# Designing a minibinder against a response regulatory domain-containing protein

Target sequence: MKILIIEDEDNLRKTLATSLEKERFIVEHAPDFQTALSKLNDYDYDCVLLDIMLPDGNGLTLLQELKKMHKKESVIIISAKDSLEDKVYGLDVGADDYLAKPFHLAELHARVKSVIRRKQNEGELKIEVENLKVYPDRHSAFVGEQELTLNRKEFDLLYYFVTNPGRLIHKGTLAEAVWGDCIDQADSYDFIYSQVKNLRKKMKLAGALPEIRAVYGFGYKMCYGNSSTENEK

Starting binder sequence: MLTSEELREYYIKEMKEIKEKFEEIYEEYGDDEDFKNEDFKKMQKLIEEFKNKENYSDEEIDKLMDDMDFYLFKVADRKRKYEKNR

In silico complex, binder last:
């Protein structure tokens, strides 16, 4: 879990970072508007702690920019402004929570965990091909209600096929897409054949309607199981 | 979820298709001694085992299917390289 702290006061920023790192969060810092905007353009975070009062801009303007960029980070506003009107306004702009200074670190930790947990339960990406369901965020796949037991490479292969259904894929393209950072042999596709074979077997055993078919000498294709164009050839 | 018998029938069907594809390569290159390497010879042995075997344990059919699939890729890969170099 990665958190961006947007706070210009050094002692508070360091105190927040130290306490969150003890909870095993990865913490990054932005002491001002421009640094925060730069980091949010370049990186994704699970949660943003946003002080409204920044030396070079208004933190609420930064929140508006995040929404224009379609960023999905959870945002907790931290402010010395504690009136009901300020709280309502911050939430209307699109913050997920609001925390008035001064606050206890235990309260901050509880709110951070709450907004992250709520986001994790929403909008999970799912890819479906017939009775096959693939959840890339948690590296899991299902045939009907049965979860497939896949190792990492088997899952990565399946993910590549479900994002390219019906396409004939060269084995070199598969190797680059799934193993691009650790290809262990220049002249051999033996490792691909083994991994795809294991994946095909697991899918068939579970009763998956889509099938990965070999095109010997070239590669593989994911075919629909109930297609009217399925022929014996 | 397939039954054990349905899976067995599926593997036998797949091995028949693999055999047919190898026979196409054999018709074209079976007399070419430069083409027929160790992978080709291994595939011939696997085809002979498949043709002669009348009773399979589940473990035997699984291993034979895996080996036939693997070596048909090896032979088909060789064919593709051989044709480009010729």
């Amino acid at each position: 879990m990665k958190i961006l702290i947007i706070e210009d006061e050094d002692n508070l920023r360091k105190t927040l970072a130290t306490s969150l790192e003890k909870e095993r969060f990865i913490v990054e810092h932005a002491p001002d508007f421009q640094t925060a905007l730069s980091k949010l353009n370049d990186y994704d975070y699970d949660c943003v702690l946003l002080d409204i009062m920044l030396p070079d801009g208004n933190g609420l303007t930064l929140l508006q920019e995040l929404k224009k960029m379609h960023k999905k980070e959870s945002v907790i506003i931290i402010s010395a402004k504690d009136s009901l009107e300020d709280k309502v306004y911050g939430l209307d702009v699109g913050a997920d929570d609001y925390l008035a200074k001064p606050f206890h670190l235990a309260e901050l930790h509880a709110r951070v965990k709450s907004v992250i947990r709520r986001k994790q339960n929403e909008g999970e990406l799912k890819i479906e091909v017939e009775n096959l369901k693939v959840y890339p965020d948690r590296h899991s796949a299902f045939v009907g209600e049965q979860e497939l037991t896949l190792n990492r490479k088997e899952f990565d292969l399946l993910y590549y096929f479900v994002t390219n259904p019906g396409r004939l894929i060269h084995k070199g393209t598969l190797a680059e897409a799934v193993w691009g950072d650790c290809i262990d042999q220049a002249d051999s596709y033996d490792f691909i054949y083994s991994q795809v074979k294991n994946l095909r077997k697991k899918m068939k055993l579970a009763g998956a309607l889509p099938e990965i078919r070999a095109v010997y000498g070239f590669g593989y294709k994911m075919c629909y199981g109930n297609s009217s164009t399925e022929n014996e050839k | 979820m397939l039954t054990s018998e349905e899976l067995r029938e599926y593997y036998i069907k797949e091995m028949k298709e693999i055999k047919e594809k190898f026979e196409e390569i054999y018709e074209e290159y079976g007399d070419d001694e430069d083409f027929k390497n160790e992978d080709f010879k291994k595939m011939q042995k696997l085809i002979e085992e498949f043709k002669n075997k009348e009773n399979y344990s589940d473990e035997e059919i699984d291993k034979l299917m895996d080996d036939m699939d693997f070596y048909l890729f090896k032979v088909a890969d060789r064919k593709r390289k051989y044709e480009k170099n010729r």

All structures here are computed, so read every effect on binding as a prediction, not a measurement.

## Helix 1 and the core of helix 3

Mutant 1. Binder Y10, in helix 1, rests against target K204. Should you expect Y10->I to boost binding?

Result: No, expect a decline from the starting binder, which remains the working design. I10 only grazes K204. Binder E14 gains a salt bridge to that lysine, but binder M1 and L2 lose their backbone hydrogen bonds to the target. Isoleucine is probably too short to replace the ring.

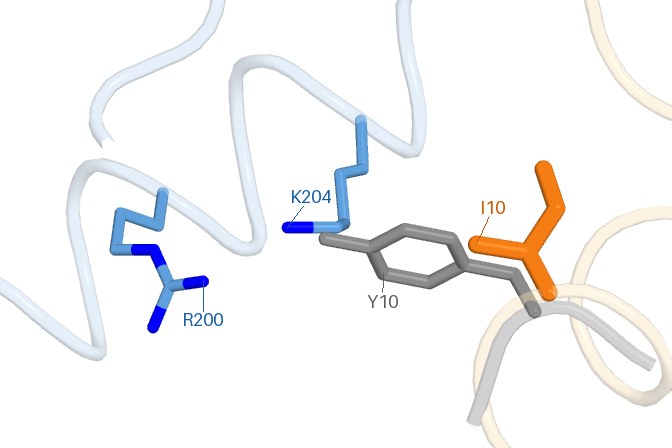
Y10->I near target R200 and K204, with the old side chain gray, the new one orange and target residues blue. Throughout, dashed lines are the polar contacts of just the one model drawn; the text follows the consensus of the predictions, so the two can differ.

Mutant 2. Binder D66, in helix 3, packs against target K197 and forms a salt bridge with it. Is the D66->A variant predicted to bind more tightly than the working design?

Result: No, predicted binding is much weaker, and the mutant finds no reliable placement on the target. Alanine cannot balance the lysine's charge, which suggests that this pairing is an anchor.

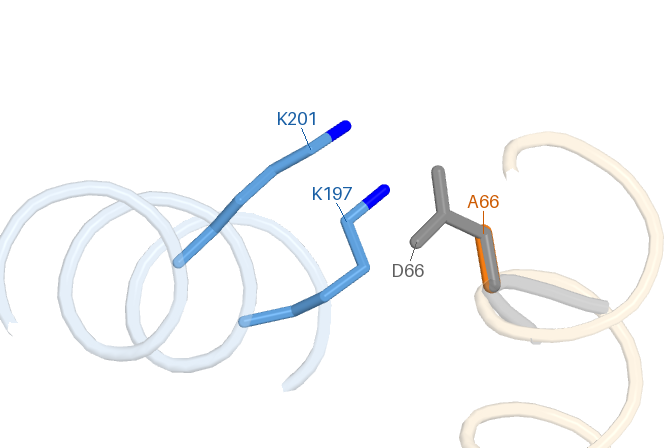
D66->A overlaid on the earlier pose, near target K197 and K201.

Mutant 3. Binder F73, in helix 3, nestles among target Y193, A214, Y216 and Y220. If you tried F73->I, what would you anticipate?

Result: A steep predicted decline, with no dependable model of the complex. Isoleucine is still hydrophobic, but its branched shape may fit among the tyrosines less well than a flat ring.

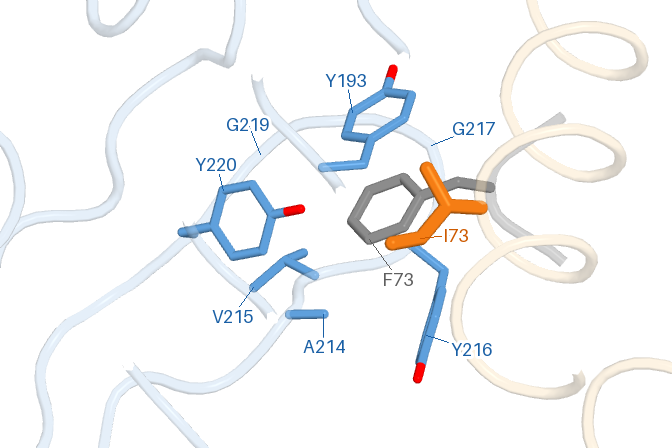
F73->I among target Y193, A214, Y216 and Y220.

Mutant 4. Binder E14, in helix 1, forms a salt bridge with target R200. Should you expect E14->K to strengthen binding?

Result: No, expect a large drop. K14 lies near the like charge of target R213, and hydrogen bonds disappear from binder M1 to target A206 and from binder D77 to target Y193. Trading attraction for repulsion probably unsettles the wider interface.

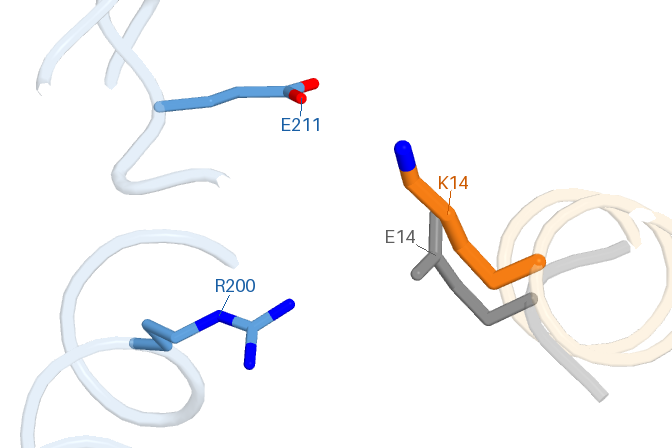
E14->K near target R200 and E211.

Mutant 5. Return to binder D66 and its salt bridge with target K197. Does the D66->R variant bind more tightly in the model?

Result: No, predicted binding is far weaker, and the binder's position is uncertain. Arginine would bring positive charge to a lysine. Together with the alanine mutant, this suggests that the site needs an acid.

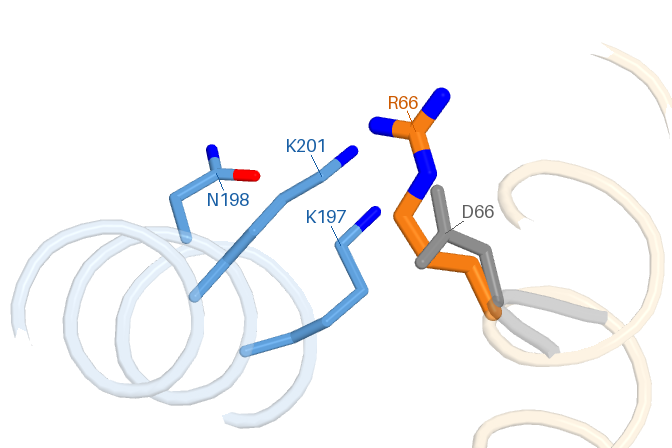
D66->R overlaid on the earlier pose, near target K197, N198 and K201.

Mutant 6. Binder D69, in helix 3, forms a salt bridge with target R200 and a hydrogen bond with target Y216. What would you anticipate from D69->W?

Result: A large predicted decline, with no trustworthy pose. Tryptophan removes the carboxylate behind both interactions and is likely too bulky for this central position.

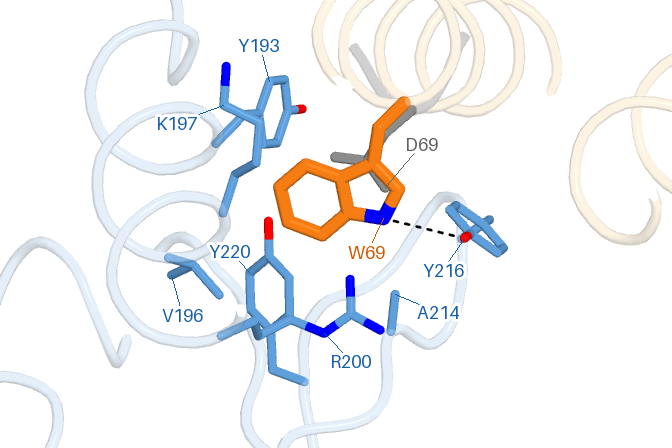
D69->W near target Y193, K197, R200 and Y216.

## Helix 3 and the target's tyrosines

Mutant 7. Binder F73 sits against target Y193, A214, Y216 and Y220. Should you expect F73->H to boost binding?

Result: Yes, a boost is likely, and this mutant becomes the working design. H73 gives up A214 but still packs against the tyrosines and adds a hydrogen bond to Y220. Unlike isoleucine, histidine keeps a flat ring, and its polar nitrogens plausibly suit a pocket lined with hydroxyl groups.

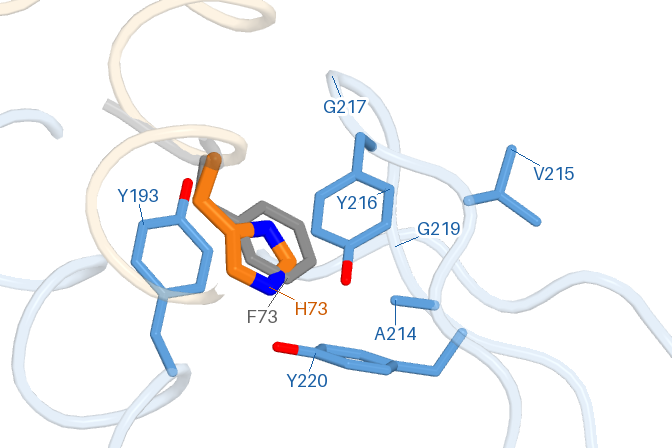
F73->H among target Y193, A214, Y216 and Y220.

Mutant 8. Binder A76, a turn farther along helix 3, lies against target Y216. Is the A76->L variant predicted to bind more tightly?

Result: No, predicted binding is much weaker. L76 reaches target G217 as well as Y216, while binder I18 and D77 gain packing on target Y216 and Y193, respectively. At the far end, however, binder M1 and L2 lose contacts with target L205, and binder Y11 leaves target K201. The added bulk may lever the binder out of place.

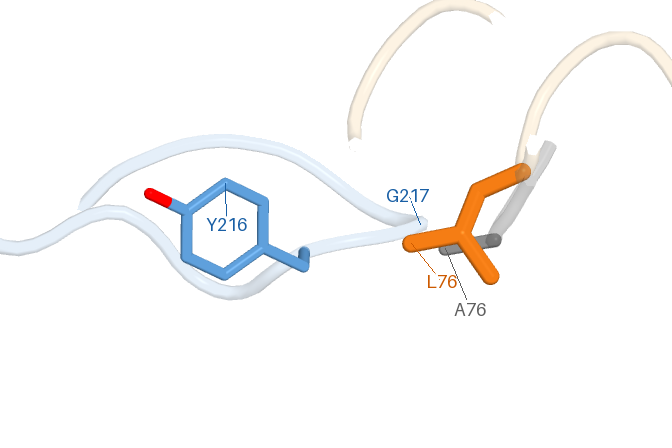
A76->L beside target Y216 and G217.

## Along helix 1

Mutant 9. Binder E20, in helix 1, has no consistent contact with the target. If you tried E20->T, what would you anticipate?

Result: Essentially no predicted change, so the working design keeps E20. T20 finds no lasting partner either, which probably explains why the charge is dispensable.

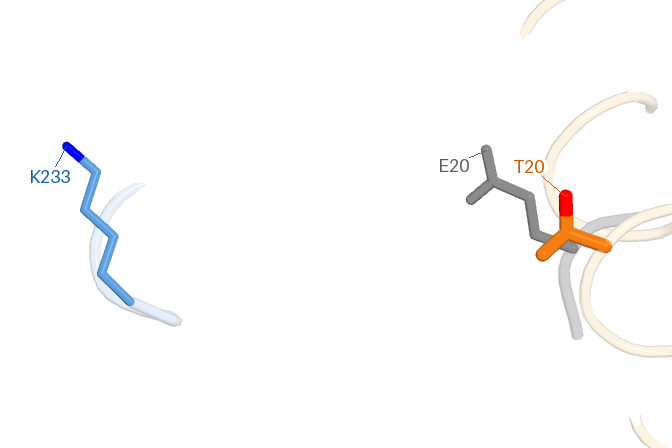
E20->T shown with target K233.

Mutant 10. Binder Y10 still rests on target K204. Should you expect Y10->W to improve binding?

Result: Yes, an improvement is likely, and W10 joins H73 in the working design. W10 packs against both target K201 and K204, although binder D69 loses its salt bridge to target R200. A broad ring can cover the hydrocarbon stems of lysines, which may explain why tryptophan does better than tyrosine and isoleucine worse.

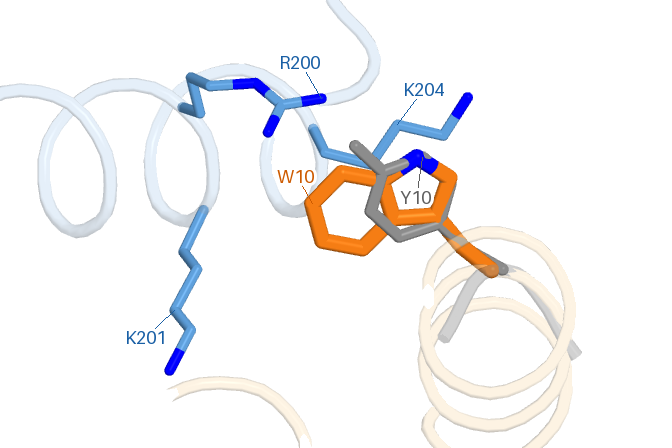
Y10->W near target R200, K201 and K204.

## Charged positions on helices 1 and 3

Mutant 11. Binder E14 pairs with target R200. Binder D77, in helix 3, forms a salt bridge with target K171 and a hydrogen bond with target Y193. Is a variant with E14->R and D77->S predicted to bind more tightly?

Result: No, predicted binding is far weaker, and no convincing pose emerges. Both mutations remove an acid facing a basic target residue. The earlier lysine mutant makes R14 a suspect, but the two effects cannot be separated.

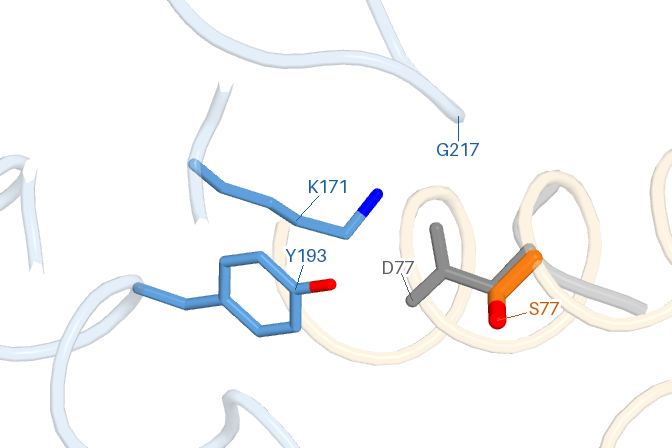
D77->S overlaid on the earlier pose, near target K171, Y193 and G217.

Mutant 12. Binder D77 engages target K171 and Y193, while nearby binder K79 has no regular partner. What would you anticipate from D77->Y with K79->I?

Result: A large predicted decline. The binder docks differently, with Y77 against target E176, G180, D181 and I183 and hydrogen bonded to D181, while I79 makes no lasting contact. Losing the aspartate's interactions may release the original pose, though neither mutation is tested alone.

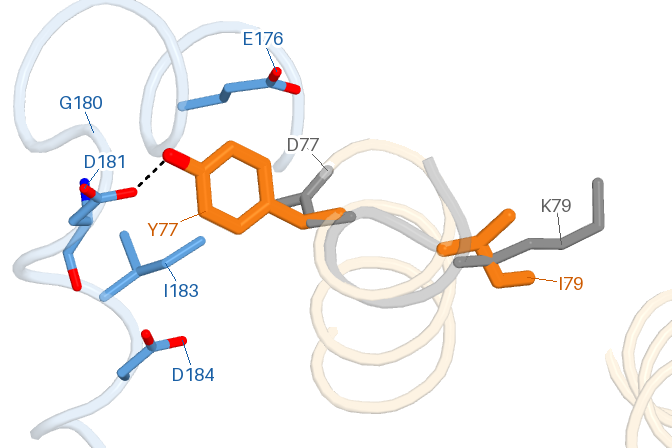
D77->Y and K79->I near target E176, G180, D181 and I183, with the earlier binder overlaid on the mutant's pose.

## The binder's N-terminal end

Mutant 13. Binder L2, in the opening loop, packs against target K204 and shares a backbone hydrogen bond with target L205. Should you expect L2->G to boost binding?

Result: No, expect a decline. G2 merely brushes target residues K204 to G207. New packing appears from binder L7, W10 and I18 onto target K204, R200 and Y216, respectively, but does not compensate. Glycine has no side chain to pack and probably makes the loop too flexible to hold its hydrogen bond.

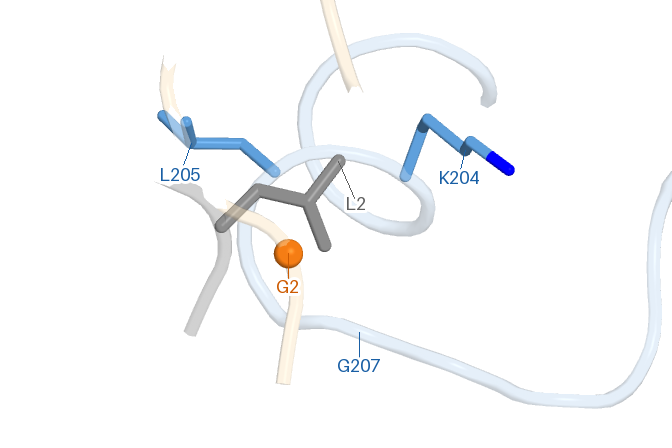
L2->G near target K204, L205 and G207.

Mutant 14. In helix 1, binder L7 just grazes target L205, and binder K21 has no stable contact in the working design. Is a variant with L7->F and K21->Y predicted to bind more tightly?

Result: No, predicted binding is weaker. F7 packs against target K201, K204 and L205, and Y21 against target Y216. These added contacts do not explain the decline.

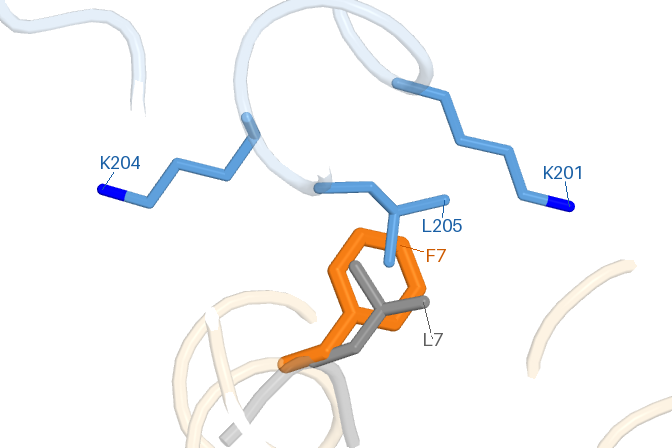
L7->F, from the paired mutations, near target K201, K204 and L205.

Mutant 15. Start again from binder L7 and its light touch on target L205. What would you anticipate from L7->F alone?

Result: Essentially no predicted change, so L7 stays. F7 again packs against target K201, K204 and L205, while binder E14 comes near the like charge of target E211. This points to K21->Y, alone or in combination, as the liability in the previous mutant.

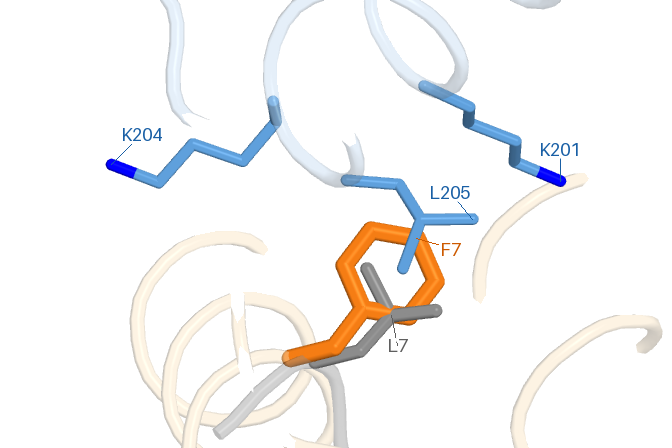
L7->F near target K201, K204 and L205.

Mutant 16. Binder L7 makes only glancing contact with target L205. Should you expect L7->K to strengthen binding?

Result: No, expect about the same binding, and the working design is unchanged. Binder K7 and L2 both gain packing on target L205. Since leucine, phenylalanine and lysine fare alike, position 7 seems to contribute little.

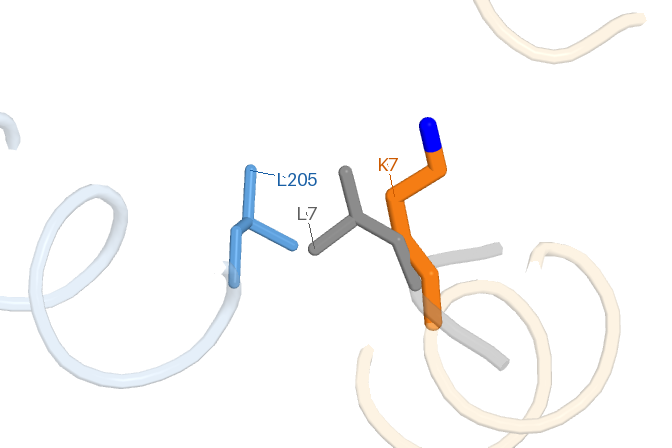
L7->K beside target L205.

## Helix 3 opposite target K197 and K201

Mutant 17. In helix 3, binder M65 lies against target K201, and binder F70 against target D190 and Y193. Is a variant with M65->Y and F70->M predicted to bind more tightly?

Result: Yes, predicted binding is tighter, and both mutations enter the working design. Y65 packs against target K197 and K201 and hydrogen bonds to target R200, while M70 keeps the partners F70 had. Tyrosine's ring and hydroxyl plausibly suit this basic patch, but neither mutation can be credited separately.

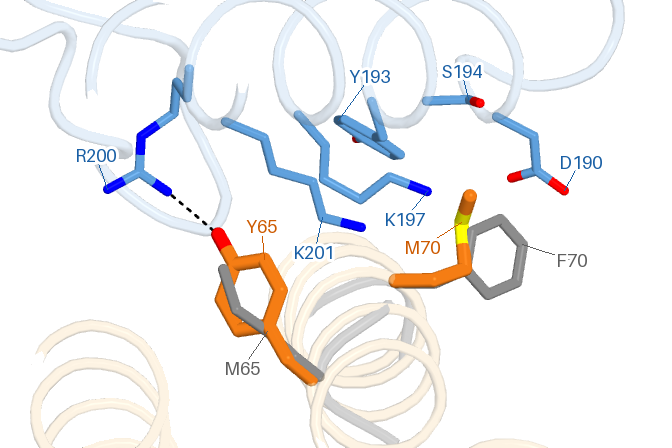
M65->Y and F70->M near target D190, Y193, K197, R200 and K201.

Mutant 18. Binder D62, in helix 3, forms a salt bridge with target K201. If you tried D62->V, what would you anticipate?

Result: Essentially no predicted change, so D62 stays. V62 hardly reaches K201, and binder W10 loses its packing on that lysine. This salt bridge appears dispensable, perhaps because binder D66 also pairs with K201 in the working design.

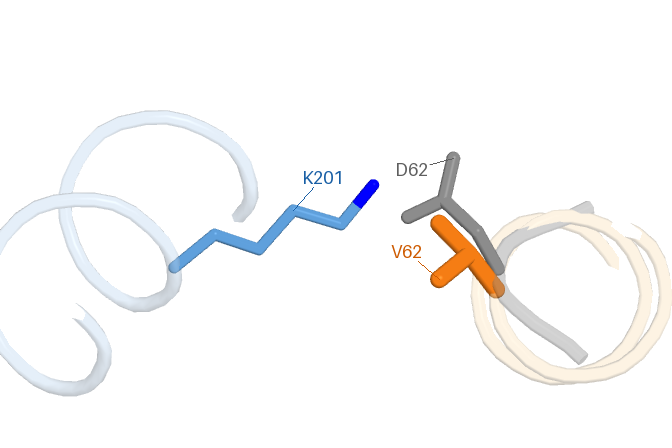
D62->V beside target K201.

## The whole interface

The best design is mutant 17, carrying Y10->W, M65->Y, F70->M and F73->H. It is predicted to bind far better than the starting binder, with a confidently modelled interface.

Final binder sequence: MLTSEELREWYIKEMKEIKEKFEEIYEEYGDDEDFKNEDFKKMQKLIEEFKNKENYSDEEIDKLYDDMDMYLHKVADRKRKYEKNR

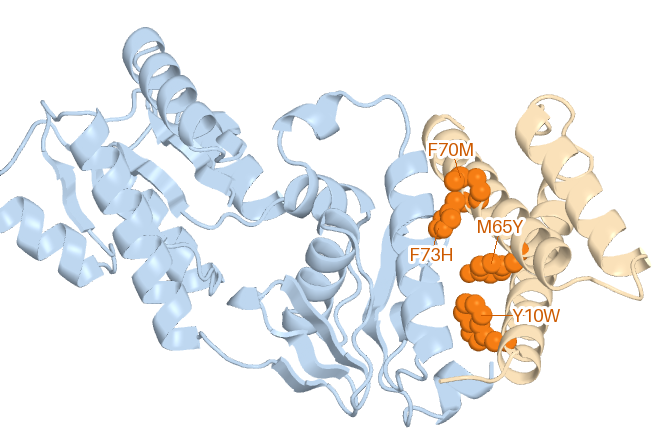
The final complex, with the target pale blue, the binder pale orange and side chains that differ from the start as orange spheres.

Against the target's basic patch, the predictions favor acids and broad rings. Keep binder E14 facing target R200 and binder D66 facing target K197, and lay binder W10 across target K201 and K204. Binder Y65 and M70 are favored as a pair. Binder L2 appears to secure the opening loop against target K204 and L205.

Around the target's tyrosines, the predictions favor a flat ring at binder position 73, with histidine the best tried, and a small side chain at 76. Keep binder D69 for its hydrogen bond to target Y216. Binder D77, which engages target K171 and Y193, also looks worth keeping, though it is only ever changed alongside another residue.

Binder positions 7, 20 and 62 tolerate the substitutions tried. The predictions argue against positive charge at binder positions 14 and 66, alanine at 66, isoleucine at 10 or 73, glycine at 2, extra bulk at 69 or 76, and probably tyrosine at 21.